Student: The target is a Microbacterium transcriptional regulator with an XRE-family HTH domain, possibly just one domain of the protein: MTTESENYGERFNAEVAADLRAARSRQRKSFPEIADTTGIPRNTLLRYFNGQRDIPMPAFGRIARALNLPVGETLDAIAQRLEQD

The starting binder is a nanobody, numbered sequentially along its chain: QVQLQESGGGLVMTGGSLRLSCAVSGRTSDVASVAWFRQAPGKEREFVSGMSFILGRTYSADSVKDRFTISRDKTKNTVYLQMNSLKPEDTAVYYCAASDSIGLSKIRLPERYNYWGQGTQVTVSS

Backbone model:
């Protein structure tokens, strides 16, 4: 397999992280607040928000709910952005 | 929990075809990707083909990409592996595996996958 699929994975995580960071900024929520709301450890959240770790679907759902992001629409938009390259 | 059950294996002549099925049950909404792996006697488990449900993309090992096709029937919660132009080298136990990770990191590596079926034997004779 080519490096195309590896490139997509790095870009996908980066796009997820960017959307999460933007949502956190709009909602003005601290990482401790998000950790408290989601039950996800602070260090794990930081890795997700920096694009350093793949996110399990249940964790993404909890974070998105805490940040008022629509889960399906957000993932669909990210997938569409990656396909435009 | 997510449970996976493979079926469709068997004995087939070189050049023949088989279709494997992987029925997914349990918390199916947690599953973000499914992949097929295979293991021949005395060899390491190797990636065959996979699918991201999030991106709608499929990925296959170079050795099978022109002969094997992965597909999904969402209404039946079933993933298929259509294997055409089979060769003796394709003889192995085939495993279905699933991951809850929405990303693509390590999509070809067994360690990425949280759930595994028990495997189905495929034997390709001369």
């Amino acid at each position: 397999m080519t490096t195309e699929s590896e490139n997509y994975g790095e870009r996908f995580n980066a796009e997820v992280a960017a959307d999460l960071r933007a949502a956190r900024s709009r909602q003005r929520k601290s990482f401790p607040e998000i950790a408290d709301t989601t039950g996800i450890p602070r260090n794990t959240l930081l890795r997700y928000f920096n694009g350093q770790r793949d996110i399990p679907m249940p964790a993404f759902g909890r974070i998105a709910r805490a940040l008022n992001l629509p889960v399906g629409e957000t993932l669909d938009a990210i997938a569409q952005r990656l396909e435009q390259d | 929990q997510v449970q996976l059950q493979e079926s469709g294996g068997g004995l087939v002549m070189t050049g023949g075809s088989l279709r494997l099925s992987c029925a997914v049950s349990g918390r199916t909404s947690d599953v973000a990707s499914v992949a097929w792996f295979r293991q021949a006697p005395g060899k390491e488990r190797e990636f065959v083909s996979g699918m991201s449900f999030i991106l709608g993309r499929t990925y296959s090992a170079d050795s099978v990409k022109d002969r094997f096709t992965i597909s999904r029937d969402k209404t039946k919660n079933t993933v298929y592996l259509q294997m055409n132009s089979l060769k003796p080298e394709d003889t192995a136990v085939y495993y279905c595996a699933a991951s809850d990770s929405i990303g693509l990191s390590k999509i070809r590596l067994p360690e990425r996958y949280n759930y595994w079926g028990q495997g189905t034997q495929v034997t390709v004779s001369s």

How does it sit?

Tutor: All structures and outcomes here are computed predictions, judged at the interface, and none is measured. The binder's CDR3 runs along the target's D54–P58 stretch, while CDR2 rests against helical residues Y8, F12, L75 and A79.

Student: What about the binder mutation D100E?

Tutor: D100 touches target P56 and P58 and shares a backbone hydrogen bond with M57. The variant ranks worse than its parent, the best design so far. It has no reliable placement; perhaps glutamate's longer reach puts the charge somewhere awkward.

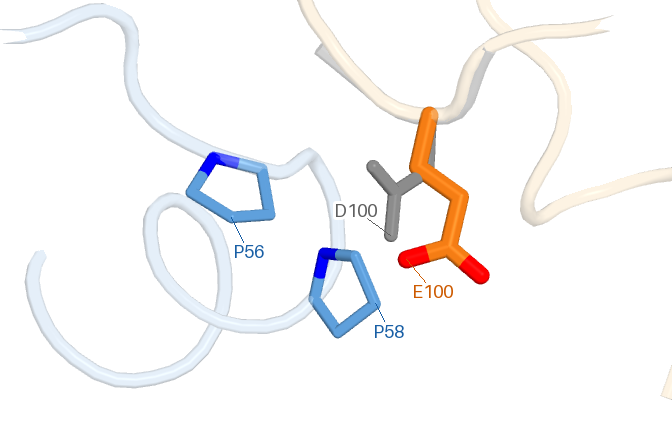
D100E overlaid on the parent's pose near target P56 and P58, with the old side chain gray, the new orange and the target blue. Throughout, dashed lines are the polar contacts of just the one model drawn; the text goes by what most predictions agree on, which may be fewer bonds.

Student: And I102N/S105T?

Tutor: I102 nestles among target F12, I55, M57 and F60, bonding to I55's backbone; S105 hydrogen-bonds to target D54. This is a predicted loss, with an uncertain pose. Polar asparagine probably suits that greasy pocket poorly, though two things change.

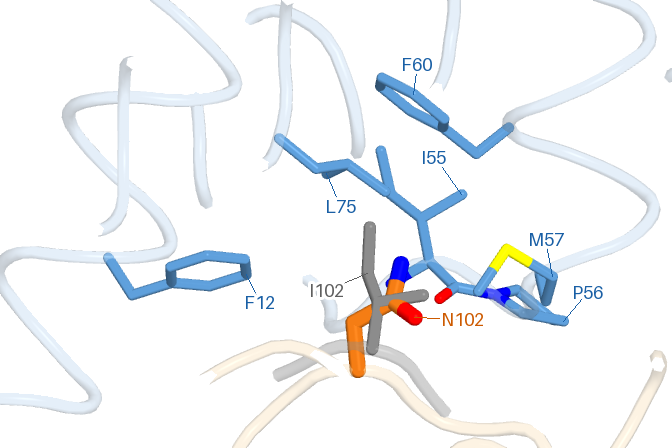
I102N on the parent's pose, among target F12, I55, M57 and F60.

Student: R57K/S101Y/S105G?

Tutor: R57 lies against target Y8, and both serines hydrogen-bond to D54. Predicted affinity is lower, and no pose settles. Removing both serine hydroxyls may contribute, but the mutations cannot be separated.

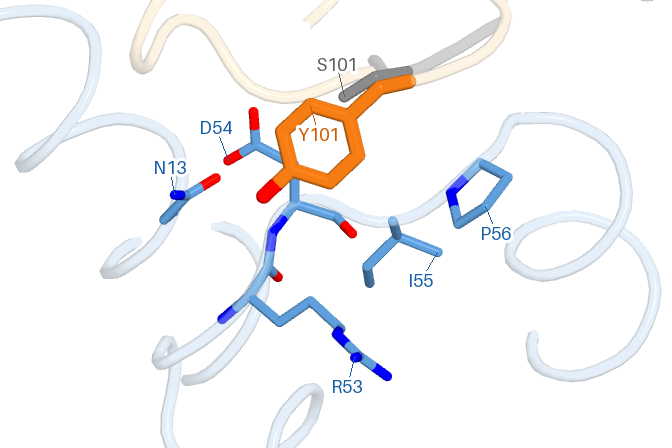
S101Y on the parent's pose, near target D54 and P56.

Student: What does Y59Q do?

Tutor: Binder Y59 has no consistent target contact here. The variant ranks worse and cannot be placed reliably, which the contacts don't explain.

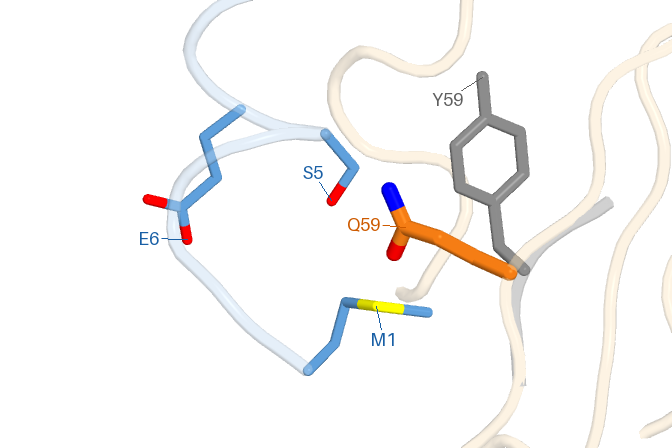
Y59Q on the parent's pose, near target S5 and E6.

Student: D100L/S101P/L104Y?

Tutor: D100 meets the target's two prolines, S101 bonds to D54, and L104 touches Y8. The result is a predicted loss, without a dependable pose. Proline might distort CDR3, although any of the three could be responsible.

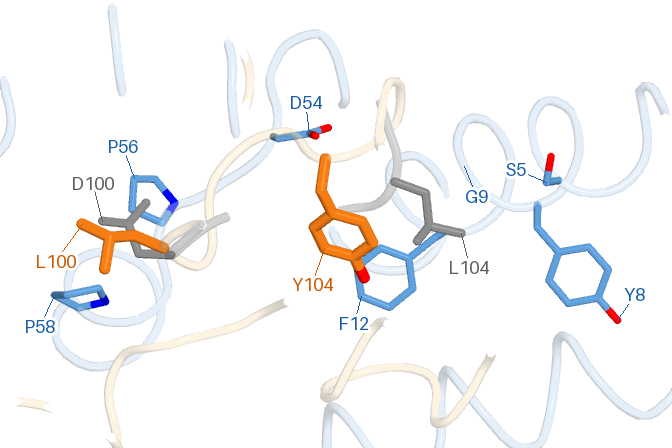
L104Y and D100L on the parent's pose, with target Y8, P56 and P58.

Student: And S101A alone?

Tutor: That removes the hydroxyl bonded to target D54. Predicted affinity falls and the placement becomes uncertain. Alanine presumably offers too little surface to replace the bond.

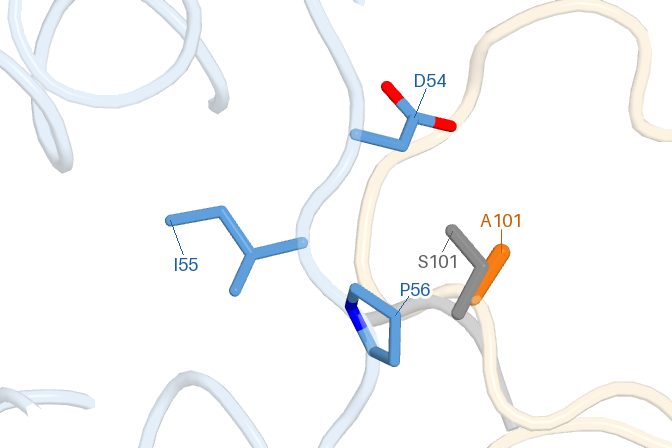
S101A on the parent's pose, beside target D54, I55 and P56.

Student: S105T alone?

Tutor: S105 holds target D54 through backbone and side-chain hydrogen bonds. This ranks better and becomes the parent. Threonine keeps both bonds and also presses against D54, probably thanks to its methyl group. That points to I102N as the trouble in the earlier pair.

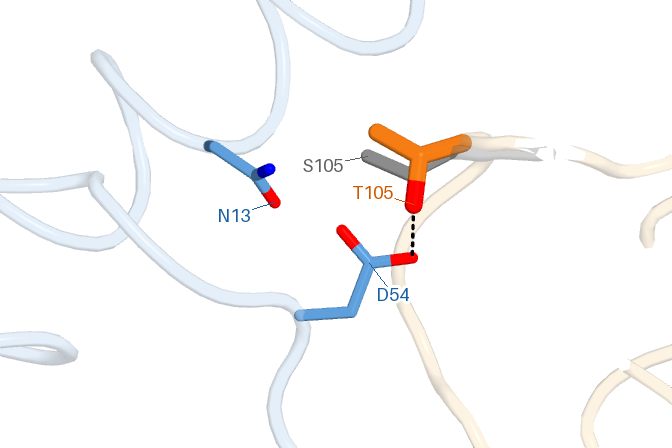
S105T beside target N13 and D54.

Student: S29K/S101L/R112K?

Tutor: S29 grazes target M57, S101 bonds to D54, and R112 forms a salt bridge with D54. Together they give a large predicted gain and are carried forward. K29 still only grazes, K112 keeps the bridge, and L101 covers D54 and P56. Binder T105 gains target G9 and E10, I107 gains S5, and L104 loosens from Y8 and G9. Leucine's added surface plausibly helps, but no mutation is isolated.

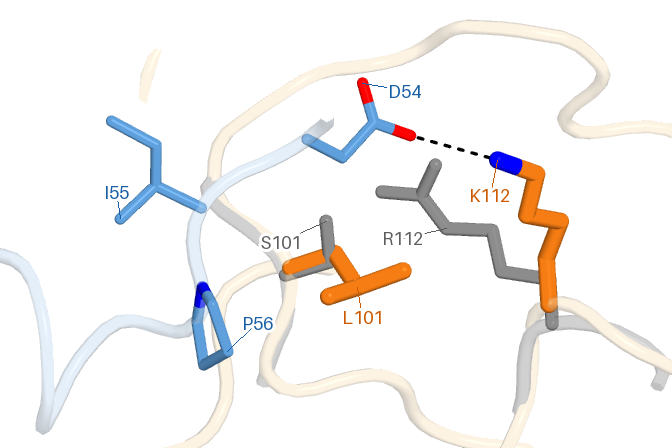
S101L and R112K near target D54, I55 and P56.

Student: L101R/I102L?

Tutor: L101 lies over target D54 and P56, and I102 fills the pocket by F12. The variant ranks far worse, with no trustworthy pose. Arginine may fit poorly despite the nearby acid, or leucine may alter the pocket fit.

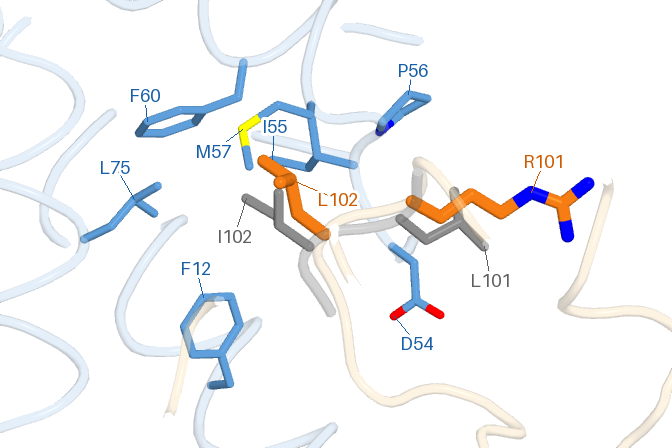
I102L and L101R on the parent's pose, around target F12, D54, P56 and F60.

Student: A32F/D100I/I102L?

Tutor: A32 skims target M57, D100 meets P56 and P58, and I102 occupies the pocket. Predicted affinity is about unchanged, so the parent stays. F32 reaches F12 and M57; L102 adds V16 and L75 but gives up side-chain packing with I55; I100 retains only its backbone bond. Elsewhere, binder L104 gains contacts while I54, T105 and I107 lose some, so the changes may cancel. Leucine can fit at 102, casting suspicion on L101R earlier.

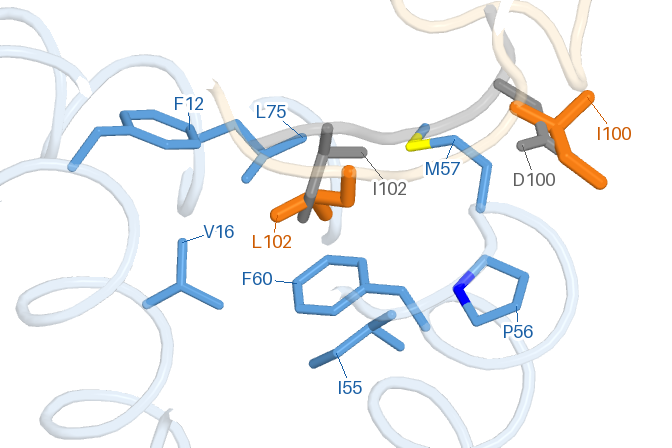
I102L and D100I with target F12, V16, P56, M57 and L75.

Student: R57L?

Tutor: Binder R57 leans on target Y8. The predicted loss is large, and the pose is unresolved. Leucine may lack the reach or the flat, charged tip that lets arginine engage a tyrosine.

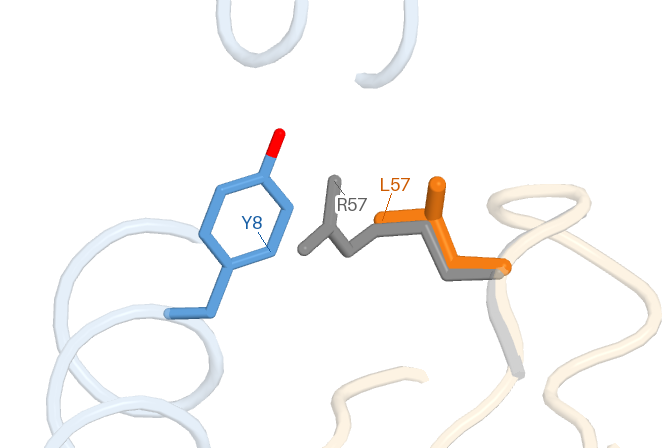
R57L on the parent's pose, beside target Y8.

Student: What about D100E in this parent?

Tutor: D100 still touches both target prolines and bonds to M57. This time it ranks far worse. The binder shifts, E100 has no lasting contact, and T105 and I107 lose target G9 and S5. With the charge unchanged, the extra length is the likely problem.

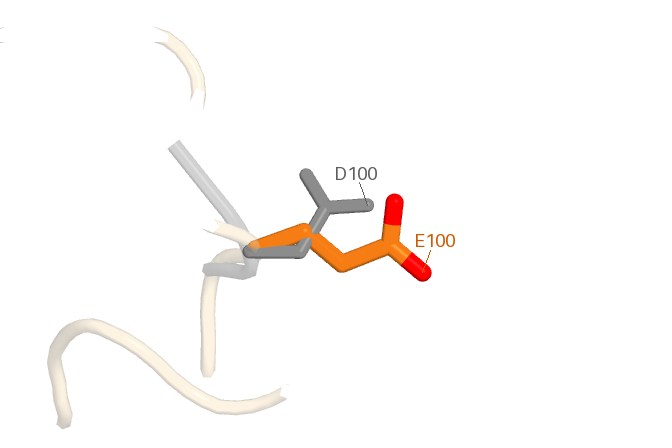
D100E with the old binder laid onto the new pose, and no target residue close enough to draw.

Student: L101A/T105R?

Tutor: L101 covers target D54 and P56; T105 touches G9 and E10 and bonds to D54. Predicted affinity is much lower, and the placement is doubtful. Losing both leucine's surface and threonine's hydroxyl could explain it.

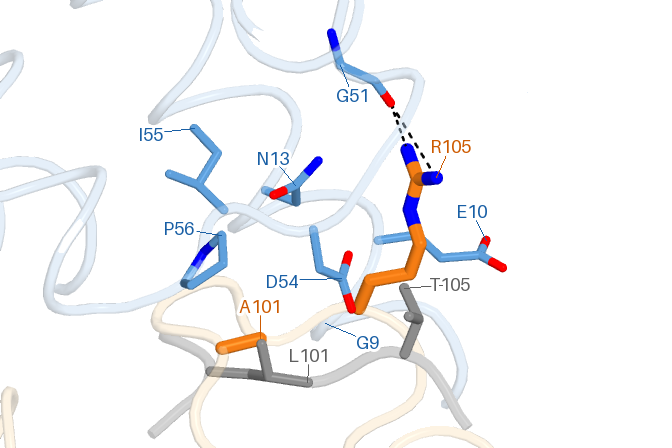
T105R and L101A near target G9, E10, D54 and P56.

Student: I107F?

Tutor: I107 rests on target S5. This brings a predicted gain and becomes the parent. F107 makes only a glancing contact with E6, so the contacts leave the gain unexplained.

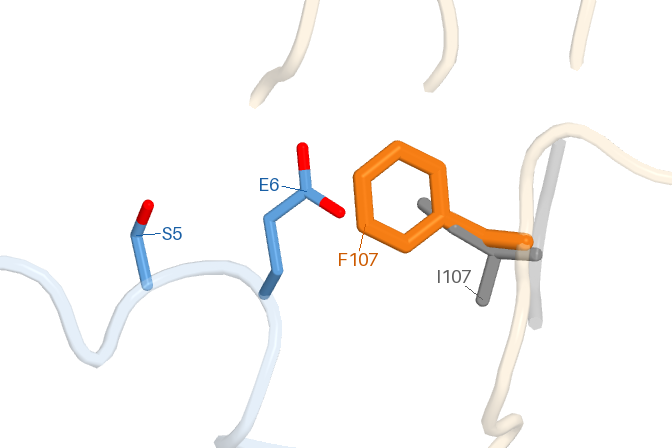
I107F beside target S5 and E6.

Student: L101P/T105S?

Tutor: L101 sits on target D54 and P56, while T105 meets G9, E10 and D54. The pair ranks far worse and finds no reliable pose. Proline may strain the loop, and serine lacks the methyl that seemed helpful.

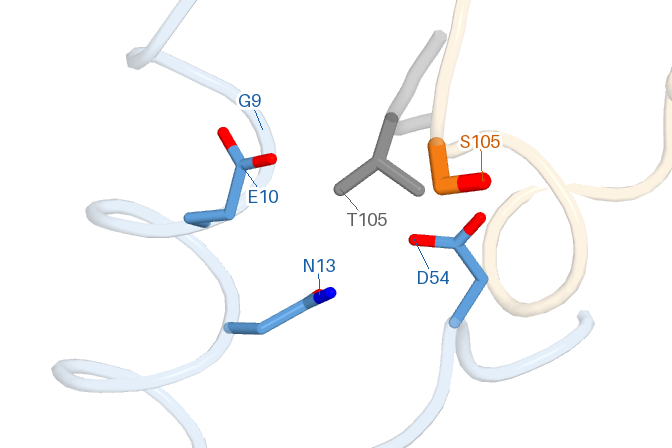
T105S on the parent's pose, near target G9, E10, N13 and D54.

Student: D30L/L104I?

Tutor: D30 touches target P58, and L104 now only brushes G9 and D54. Predicted affinity is higher, and both mutations are kept. The contact partners stay the same. Leucine may suit the nonpolar proline ring better than aspartate, but I104 could contribute too.

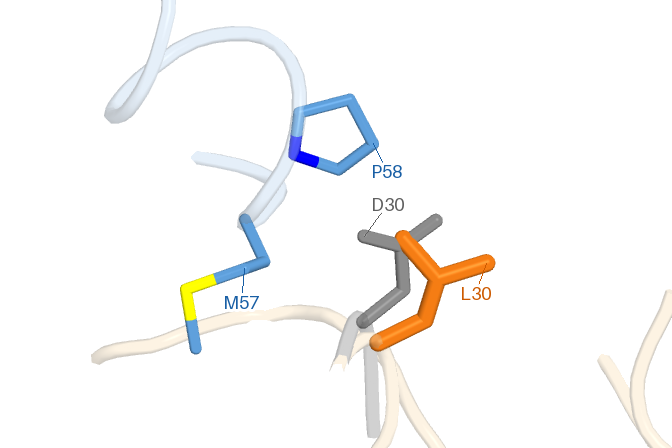
D30L beside target M57 and P58.

Student: I54L/L55R?

Tutor: Binder I54 contacts target F12 and L75, and binder L55 contacts F12 and A79. It is a large predicted loss, with no clear placement. Putting arginine's charge on that hydrophobic patch is a likely cause, though I54L may matter as well.

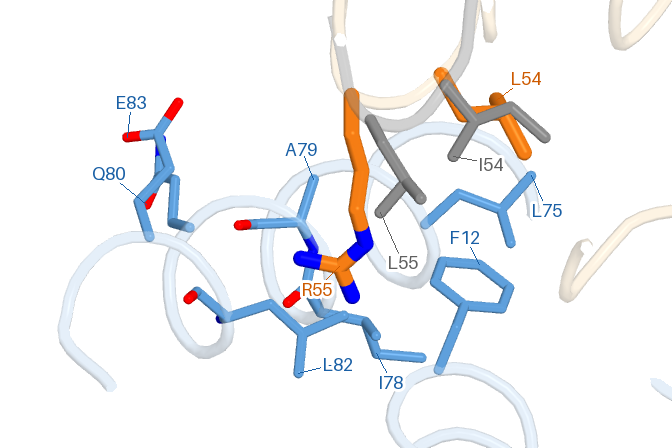
I54L and L55R on the parent's pose, near target F12, L75 and A79.

Student: D100F?

Tutor: Here D100 touches target P56 and bonds to M57's backbone. The variant ranks worse, so the parent stays. F100 keeps both interactions and adds P58, so the contacts don't account for the loss.

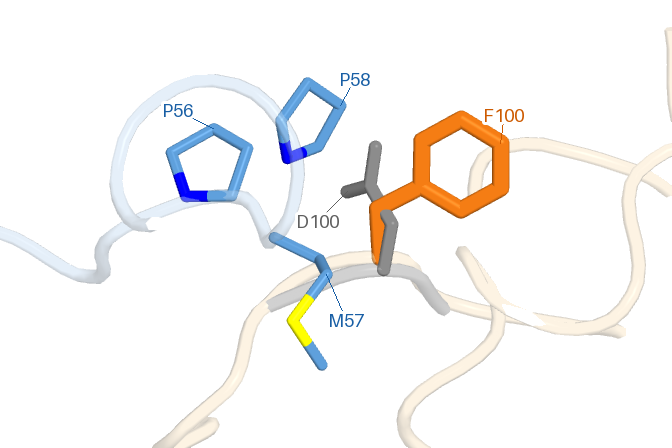
D100F beside target P56, M57 and P58.

Student: Which design is best overall?

Tutor: The one carrying S29K/D30L/S101L/L104I/S105T/I107F/R112K: QVQLQESGGGLVMTGGSLRLSCAVSGRTKLVASVAWFRQAPGKEREFVSGMSFILGRTYSADSVKDRFTISRDKTKNTVYLQMNSLKPEDTAVYYCAASDLIGITKFRLPEKYNYWGQGTQVTVSS

It ranks far better than the start, with a confidently predicted interface. In it, binder Y59 touches target S5, F107 lies against S5 and E6, R108 forms a salt bridge with E6, and R57 hydrogen-bonds to Y8.

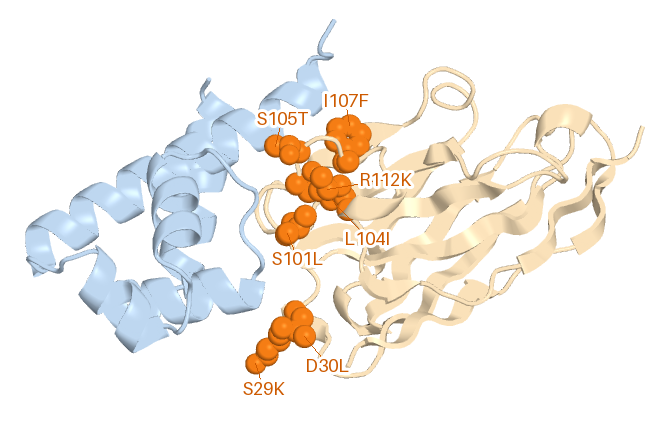
The whole final complex, target pale blue and binder pale orange, with side chains that differ from the start as orange spheres.

Student: So what does this target want from a binder?

Tutor: The predictions favor a CDR3 whose backbone bonds to target I55 and M57, with isoleucine, or possibly leucine, at binder 102 in the F12 pocket. Around target D54, they favor threonine at 105, along with leucine at 101 and a positive charge at 112. The best design also has hydrophobic residues at binder 54 and 55 for the F12, L75 and A79 patch, arginine at 57 for Y8, tyrosine at 59, leucine at 30 for P58, and phenylalanine at 107.

They disfavor glutamate or phenylalanine at 100, alanine at 101, leucine at 57 and glutamine at 59. On weaker evidence from combined mutations, they also argue against proline or arginine at 101, and against polar or charged side chains in the hydrophobic sites at 55 and 102.